Researcher: How does a helical minibinder grip a site made largely of loops, where aromatic rings and prolines lie among polar groups that need hydrogen-bond partners? The target is a peptidoglycan binding-like domain-containing protein from Kribbella.

Target sequence: MFVRAGLAIAALTAPLGLLATAPAGAAEALSQCDGSRTVAVGGGWEVTTPGLWESTSVTCNLVYGDFPHRNPAEPFGDPAGAIKGLQQTLNYCYGAKIIVNGYYGATTRDAVTAVQRRTGLPADGIYGPQTRSAMNWRLHDPAKGIDSTNCYSPV

Starting binder: MSVEEQLDEIFRKVRERLAEKGLASEAVEAKLRIAYEVMSAAIRAGKVAEAYEMLYRLGFPPEVLSVLYEELEELEIKLQ

A model of the two together, with the target as the first chain:
């Protein structure tokens, strides 16, 4: 009547022993941020940060050398726009005085590194989800067309 | 040194670095001449940031584009 298909999946023996070989301290590569994520934060205000194109995900990174699509075979989204948003925030909220050119070059890497040091993160110069959360961002009120004077944590 | 002289120096450095890397070619040189004019016009118009997207669309090999962007960013720092 009832038959438990039995999981008898013997493949569990050898490959699982290799779980201990995962590279210590290595992070998996993330997709390049190529869009933005906007979240309402109350009172008519919203926050916008780099994210994935046409997605709610912010699980992406920006690294030295980014501006063209990191993978030329995947030409979707707007990675330059994502980088410009980061550069504008570094300037306004952190006084970085870098060029808003959409190129993640040495000046952008160094500004991100400085933010990471201020917030106690690993100062690797790589923008990612931890750096996004540790940074403060300017808010925007789309109904009034104004930006906040202060900068705030993203949600 | 004038902005034009600084831009000339930047493109001279680009060409030197490309030659050292074995990346120089007639096709790359033709694109570099266009890139120079784009940057020169962008500097005169105060629209340097916008020029980066135009340079990307010229279709440089990625390793050539990296050299070009690195040297142009150093020029931008000096112009501030």
């Amino acid at each position: 009547m009832f038959v438990r298909a039995g999981l008898a999946i013997a493949a569990l023996t050898a490959p699982l022993g290799l779980l201990a070989t995962a590279p210590a301290g290595a992070a998996e590569a993330l997709s390049q941020c190529d869009g933005s994520r906007t979240v309402a934060v109350g009172g008519g205000w919203e926050v916008t940060t780099p994210g994935l194109w046409e997605s709610t995900s912010v699980t992406c990174n920006l690294v030295y050398g980014d501006f063209p699509h990191r993978n030329p075979a995947e030409p979707f989204g707007d990675p330059a726009g994502a980088i410009k948003g980061l550069q504008q925030t570094l300037n306004y909220c952190y006084g970085a005085k870098i060029i808003v050119n959409g190129y993640y070059g040495a000046t952008t890497r160094d500004a991100v590194t400085a933010v990471q040091r201020r917030t106690g993160l690993p100062a690797d110069g790589i923008y990612g989800p931890q750096t996004r959360s540790a940074m403060n961002w300017r808010l925007h009120d789309p109904a009034k067309g104004i930006d906040s004077t202060n900068c705030y944590s993203p949600v | 040194m004038s902005v034009e002289e600084q831009l000339d120096e930047i493109f001279r450095k680009v060409r030197e670095r490309l030659a050292e890397k074995g990346l120089a070619s007639e096709a790359v040189e033709a694109k570099l001449r266009i890139a120079y004019e784009v940057m020169s016009a962008a500097i005169r118009a105060g629209k340097v940031a916008e020029a980066y997207e135009m340079l990307y669309r010229l279709g440089f090999p990625p390793e050539v584009l990296s050299v070009l962007y690195e040297e142009l960013e150093e020029l931008e720092i000096k112009l501030q």

Modeller: It has to cover the nonpolar surfaces while replacing the hydrogen bonds to water that it disrupts. All structures and outcomes here come from comparing computed interfaces, with nothing measured. Each step mutates the parent sequence, meaning the best binder so far.

Researcher: Does E73S weaken or strengthen association with the target?

Modeller: It is predicted to weaken it greatly. On binder helix 4, E73 lies against target Y103, G105 and T107, hydrogen-bonding to T107 and the backbone of A106 and T107. Serine leaves no reliable binding pose, probably because it cannot replace that carboxylate network.

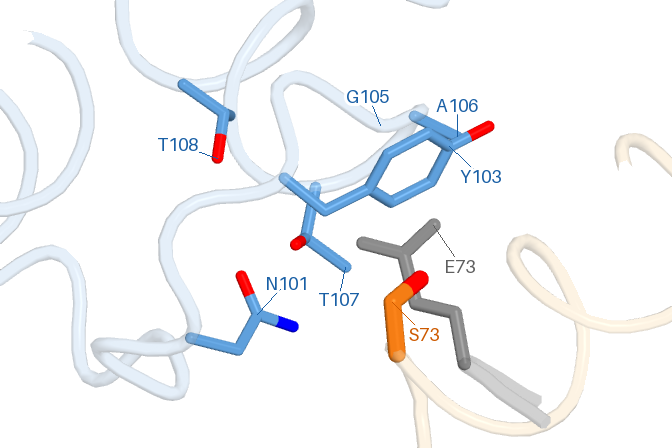
E73S near target Y103, G105, A106 and T107, with the old side chain gray, the new one orange and target residues blue. Here and below, any dashes link polar atoms that lie close in one sampled model; the discussion ignores those that don't recur across predictions.

Researcher: With A51L, is binding tightened or loosened?

Modeller: Tightened greatly, by the look of the prediction, so L51 is kept. Neither side chain at this helix 3 position makes steady target contact. Elsewhere, binder E70 gains packing with target Y64, binder E73 with target A106, and binder E53 no longer sits near the like charge of target D78. Leucine may act indirectly, by adjusting the helices.

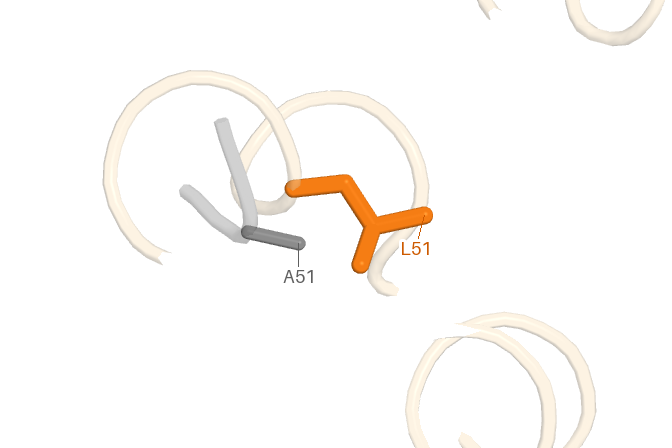
A51L, with no target residue close enough to draw.

Researcher: Might I34K with P62Y be expected to bind more poorly?

Modeller: No; it should bind better, and both join the parent sequence. Position 34, on helix 2, has no steady target contact either way. P62 has none either, but Y62 reaches from helix 4 to target P68 and P72 and hydrogen-bonds to the target's H69 backbone. Aromatic rings suit proline surfaces, though this step doesn't separate the mutations.

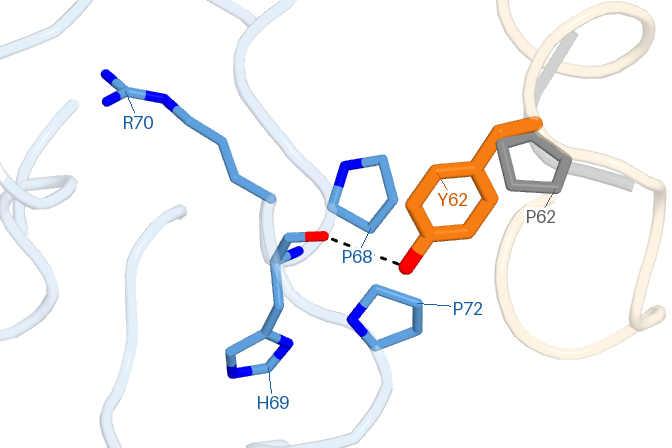
P62Y near target P68, H69 and P72.

Researcher: Is the A49L, E53R, Y62F, E70D variant a stronger or weaker binder than the parent sequence?

Modeller: Much weaker, as modelled. F62 keeps target P68 but loses P72 and, lacking a hydroxyl, the H69 bond. R53 only grazes target F67, while L49 still meets target N101 and D70 bonds to target Y64 and Y103. New hydrogen bonds evidently don't compensate, but no single mutation can be blamed.

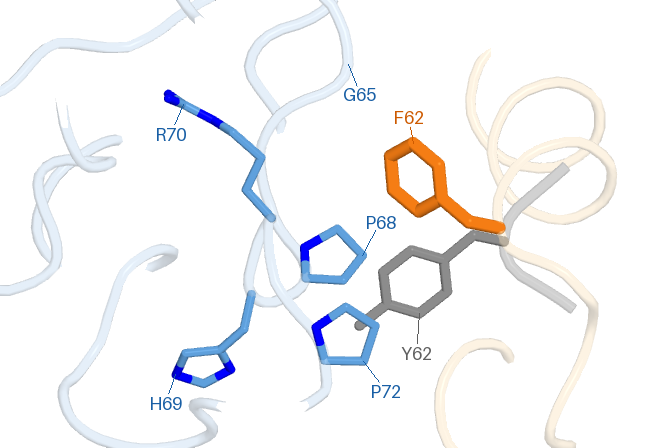
Y62F near target P68, H69 and P72.

Researcher: Do R33D, Y62P, E73D and I77E together reduce binding?

Modeller: Yes, predicted binding falls sharply. Proline gives up the contacts of Y62, and the shorter D73 keeps its bond to target A106 but loses those to T107. E77 brings negative charge near target D110, while position 33 stays off the interface. Several penalties may add up.

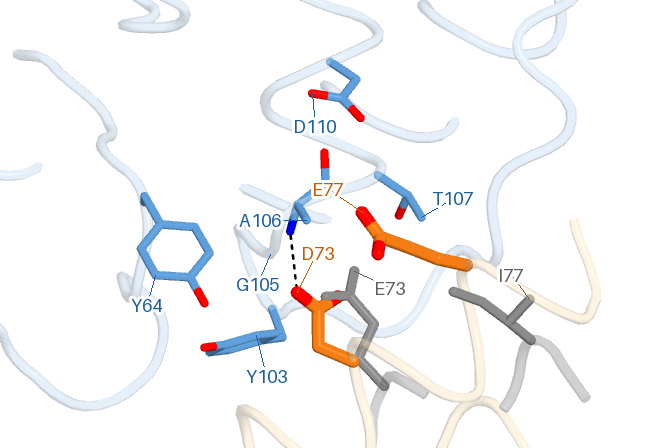
E73D and I77E near target A106, T107 and D110.

Researcher: Does E70I weaken or strengthen the association?

Modeller: It weakens it in the prediction. E70, on helix 4, rests against target Y64 and hydrogen-bonds to it. Isoleucine cannot make that bond and only brushes target Y64 and Y103, suggesting that this spot prefers a polar partner.

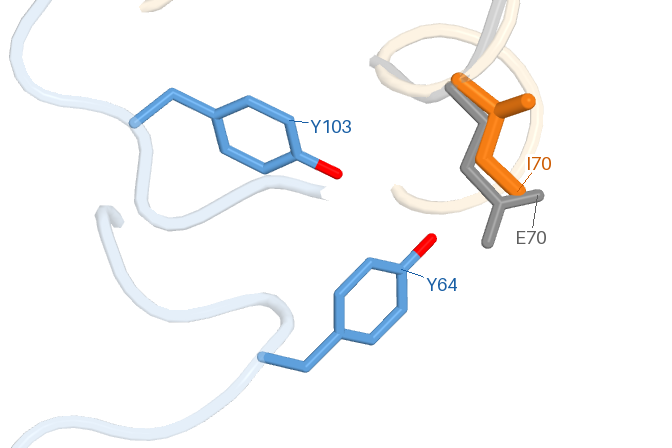
E70I near target Y64 and Y103.

Researcher: With Y52M and Y56S, is binding tightened or loosened?

Modeller: Loosened greatly, going by the prediction. Both helix 3 tyrosines cover target F67. M52 retains target N101 and Y103 but loses F67, and S56 scarcely reaches target P68. Uncovering that nonpolar patch is a plausible cause.

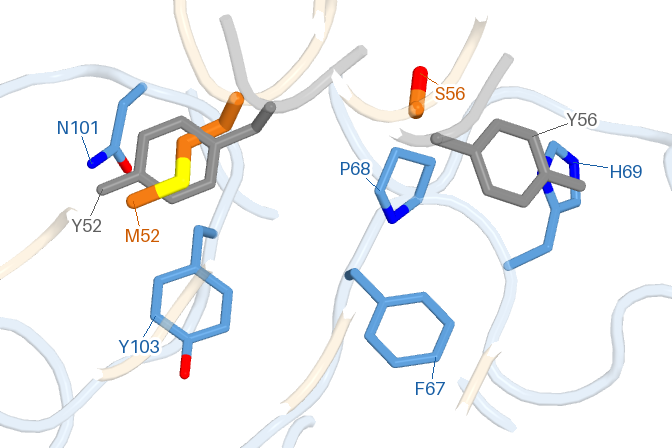
Y52M and Y56S near target F67, P68, N101 and Y103.

Researcher: Might A49T, E53P, E70D and E73K be expected to give poorer binding?

Modeller: Yes, far poorer binding is expected, with no dependable pose. Lysine reverses the charge facing the target's A106 and T107 backbone, and proline may disturb helix 3, but both explanations are inferences.

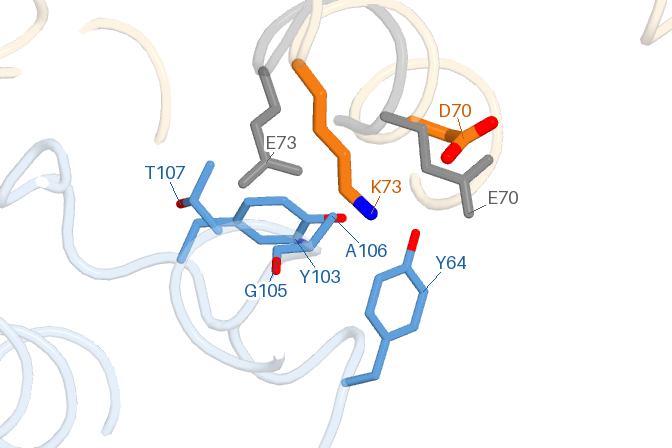
E73K and E70D laid onto the parent's pose, near target Y64, A106 and T107.

Researcher: Is the L7M, Y52H, E53R, Y69V variant stronger or weaker than the parent sequence?

Modeller: Much weaker, by prediction, and its placement is uncertain. In the parent, binder Y52 and Y69 both contact target F67 and Y103. Shrinking both may remove important packing, although the other mutations could contribute.

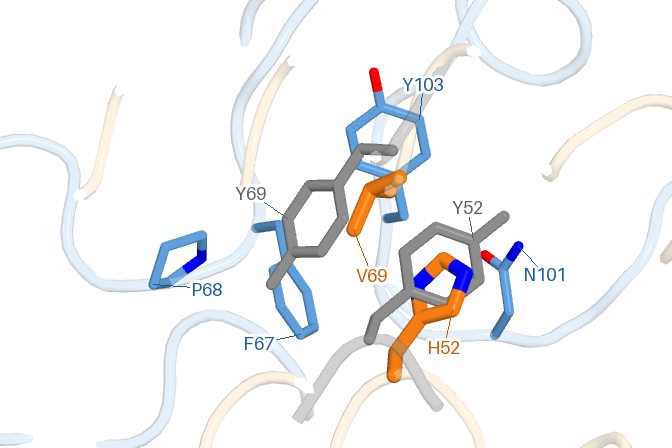
Y52H and Y69V near target F67, P68, N101 and Y103.

Researcher: Does A49E with Y56A reduce binding?

Modeller: Yes, it reduces predicted binding. A49 sits against target N101, whereas E49 only skims V100 and N101. A56 still meets target F67 and P68, but binder Y62 loses target P72 and the H69 bond, so the cost may be partly indirect.

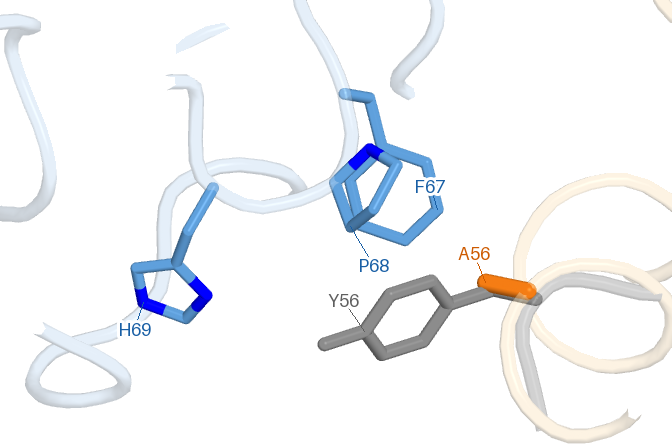
Y56A near target F67, P68 and H69.

Researcher: Do E53Q, L65D, E70D and E73V weaken or strengthen the association?

Modeller: They are computed to weaken it severely, leaving no trustworthy pose. Valine cannot supply the hydrogen bonds of binder E73, and D65 puts a charge where leucine lightly touched target P68. Their separate effects are unknown.

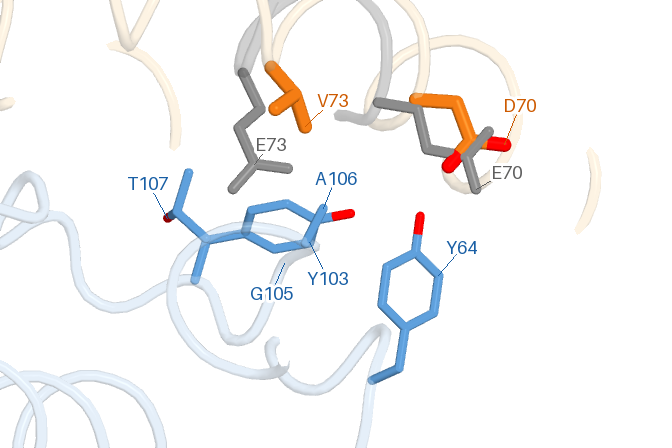
E73V and E70D laid onto the parent's pose, near target Y64, A106 and T107.

Researcher: With A45G, is binding tightened or loosened?

Modeller: Seemingly neither, as modelled, so the parent sequence stays. Neither alanine nor glycine at this helix 2 position steadily touches the target.

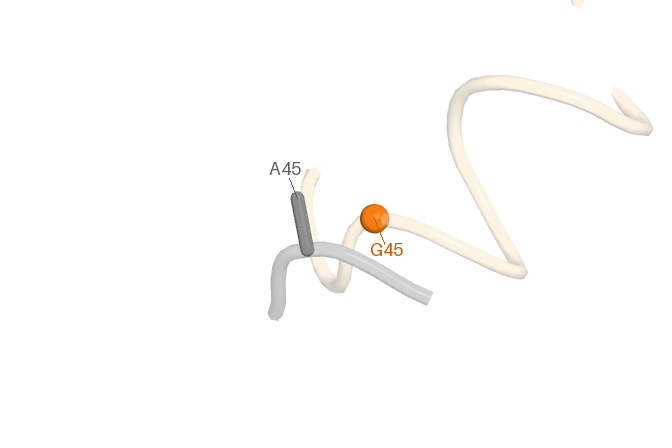
A45G, with no target residue close enough to draw.

Researcher: Might E53M with Y56T bind more poorly?

Modeller: Yes, poorer binding is expected. Position 53 trades target F67 for P68, while T56 loses F67 and hardly reaches P68. Helix 3 apparently covers this loop less well.

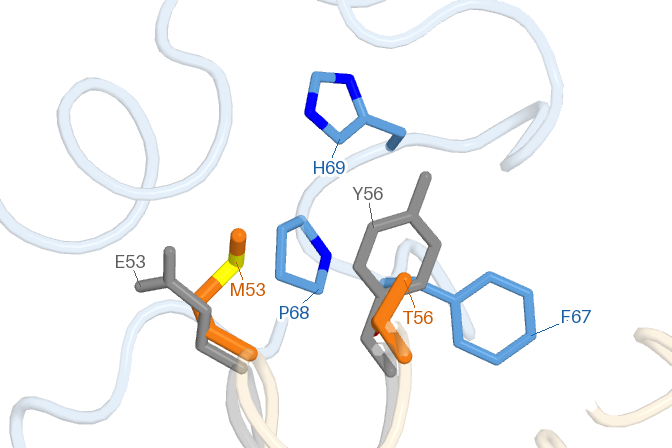
Y56T and E53M near target F67, P68 and H69.

Researcher: Is the A49Y, Q80Y variant stronger or weaker than the parent sequence?

Modeller: Much weaker in the prediction. Y49 makes less contact with target N101 than alanine does, while Y80, at the binder's tip, keeps target I99. These modest changes don't explain so large a drop.

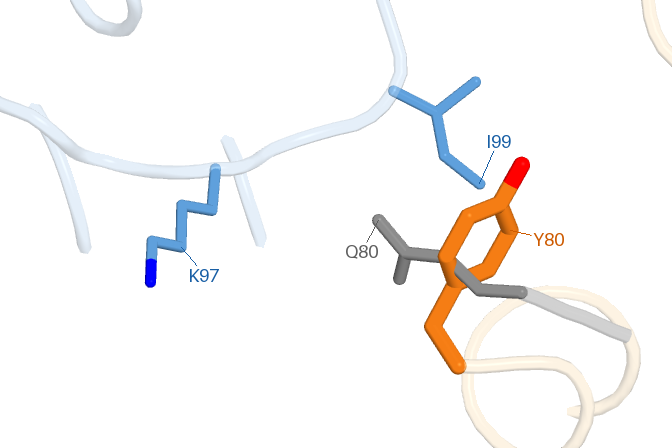
Q80Y near target K97 and I99.

Researcher: Does Y52F reduce binding?

Modeller: Yes, it reduces computed binding. The ring still meets target F67, N101 and Y103, though binder E70 loses its packing against target Y64. The hydroxyl seems useful, but its direct contacts don't show why.

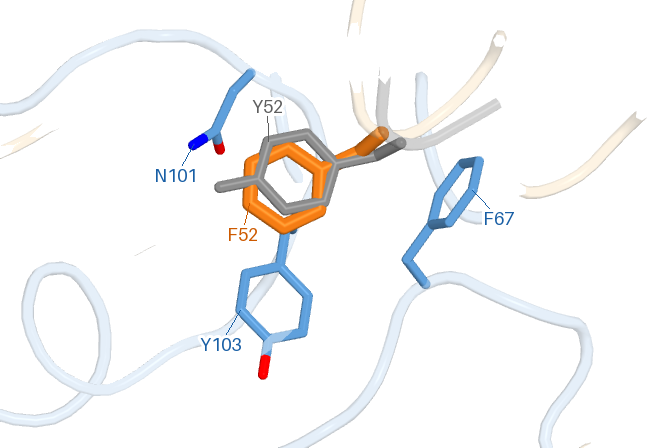
Y52F near target F67, N101 and Y103.

Researcher: Do L7I, I10M, Y56H and I77V weaken or strengthen the association?

Modeller: They are predicted to strengthen it, and all enter the parent sequence. Positions 7 and 10, on helix 1, make no steady target contact. H56 keeps target P68 but loses F67. V77 draws back from target T107, against which binder E73 gains packing. The contacts don't clearly explain the gain, and no mutation earns sole credit.

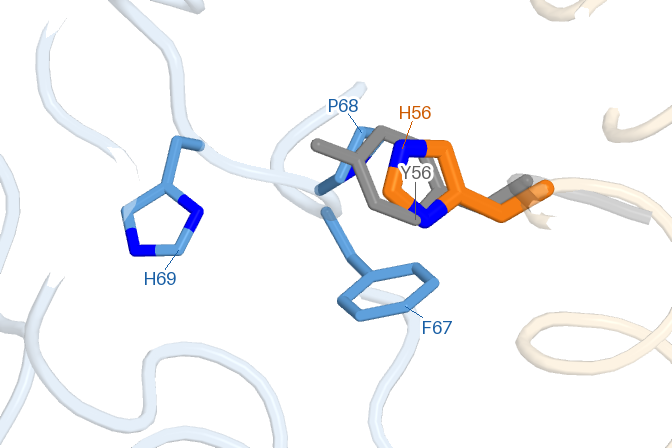
Y56H near target F67, P68 and H69.

Researcher: With H56Y, E73K, E76F and Q80R, is binding tightened or loosened?

Modeller: Loosened greatly, the prediction suggests, with no settled pose. Lysine cannot accept the hydrogen bonds that E73 does, and phenylalanine cannot replace the bond from binder E76 to target N101. Either loss could matter.

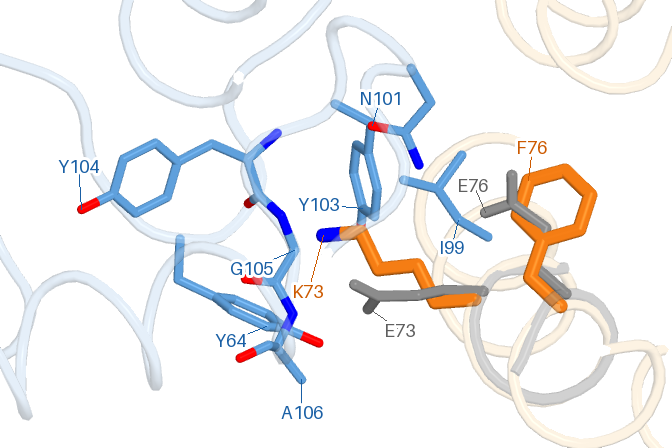
E73K and E76F laid onto the parent's pose, near target I99, N101, Y103 and A106.

Researcher: Might A49L, Y52V, Y69A and E70Q give poorer binding?

Modeller: Yes, much poorer binding is expected, and the pose is unresolved. The variant removes both binder rings that lie against target F67 and Y103, a likely cause, though not an isolated one.

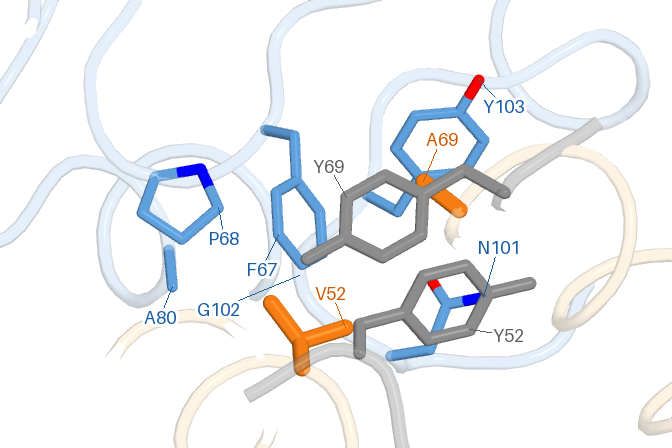
Y52V and Y69A near target F67, N101 and Y103.

Researcher: Which design comes out best overall?

Modeller: The one carrying L7I, I10M, I34K, A51L, Y56H, P62Y and I77V, predicted to bind far better than the start.

Final binder: MSVEEQIDEMFRKVRERLAEKGLASEAVEAKLRKAYEVMSAAIRAGKVAELYEMLHRLGFPYEVLSVLYEELEELEVKLQ

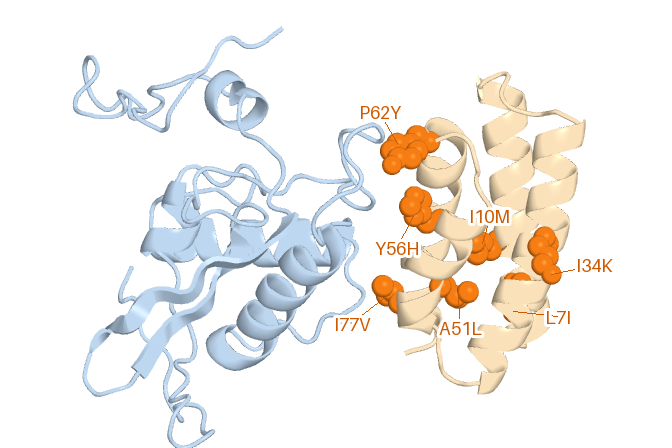
The final complex, with the target pale blue, the binder pale orange and side chains that differ from the start as orange spheres.

Researcher: What does this target want from a binder?

Modeller: The predictions favor glutamate at binder position 73, reaching the backbone of target A106 and T107, and another at 70, bonding to target Y64. They favor tyrosine at 52, even over phenylalanine, against target F67, N101 and Y103, and leucine at 51, which appears to help indirectly.

Less certainly, since the evidence comes from combined mutations, they favor binder Y69 over target F67 and Y103, binder Y62 against target P68, H69 and P72, and histidine or tyrosine at 56 beside target P68. The best design also keeps a small A49 and a hydrogen-bonding E76 by target N101.

They argue against shortening E73 or changing its charge, making position 70 nonpolar, stripping rings from the binding face and, tentatively, placing an acid near target D110.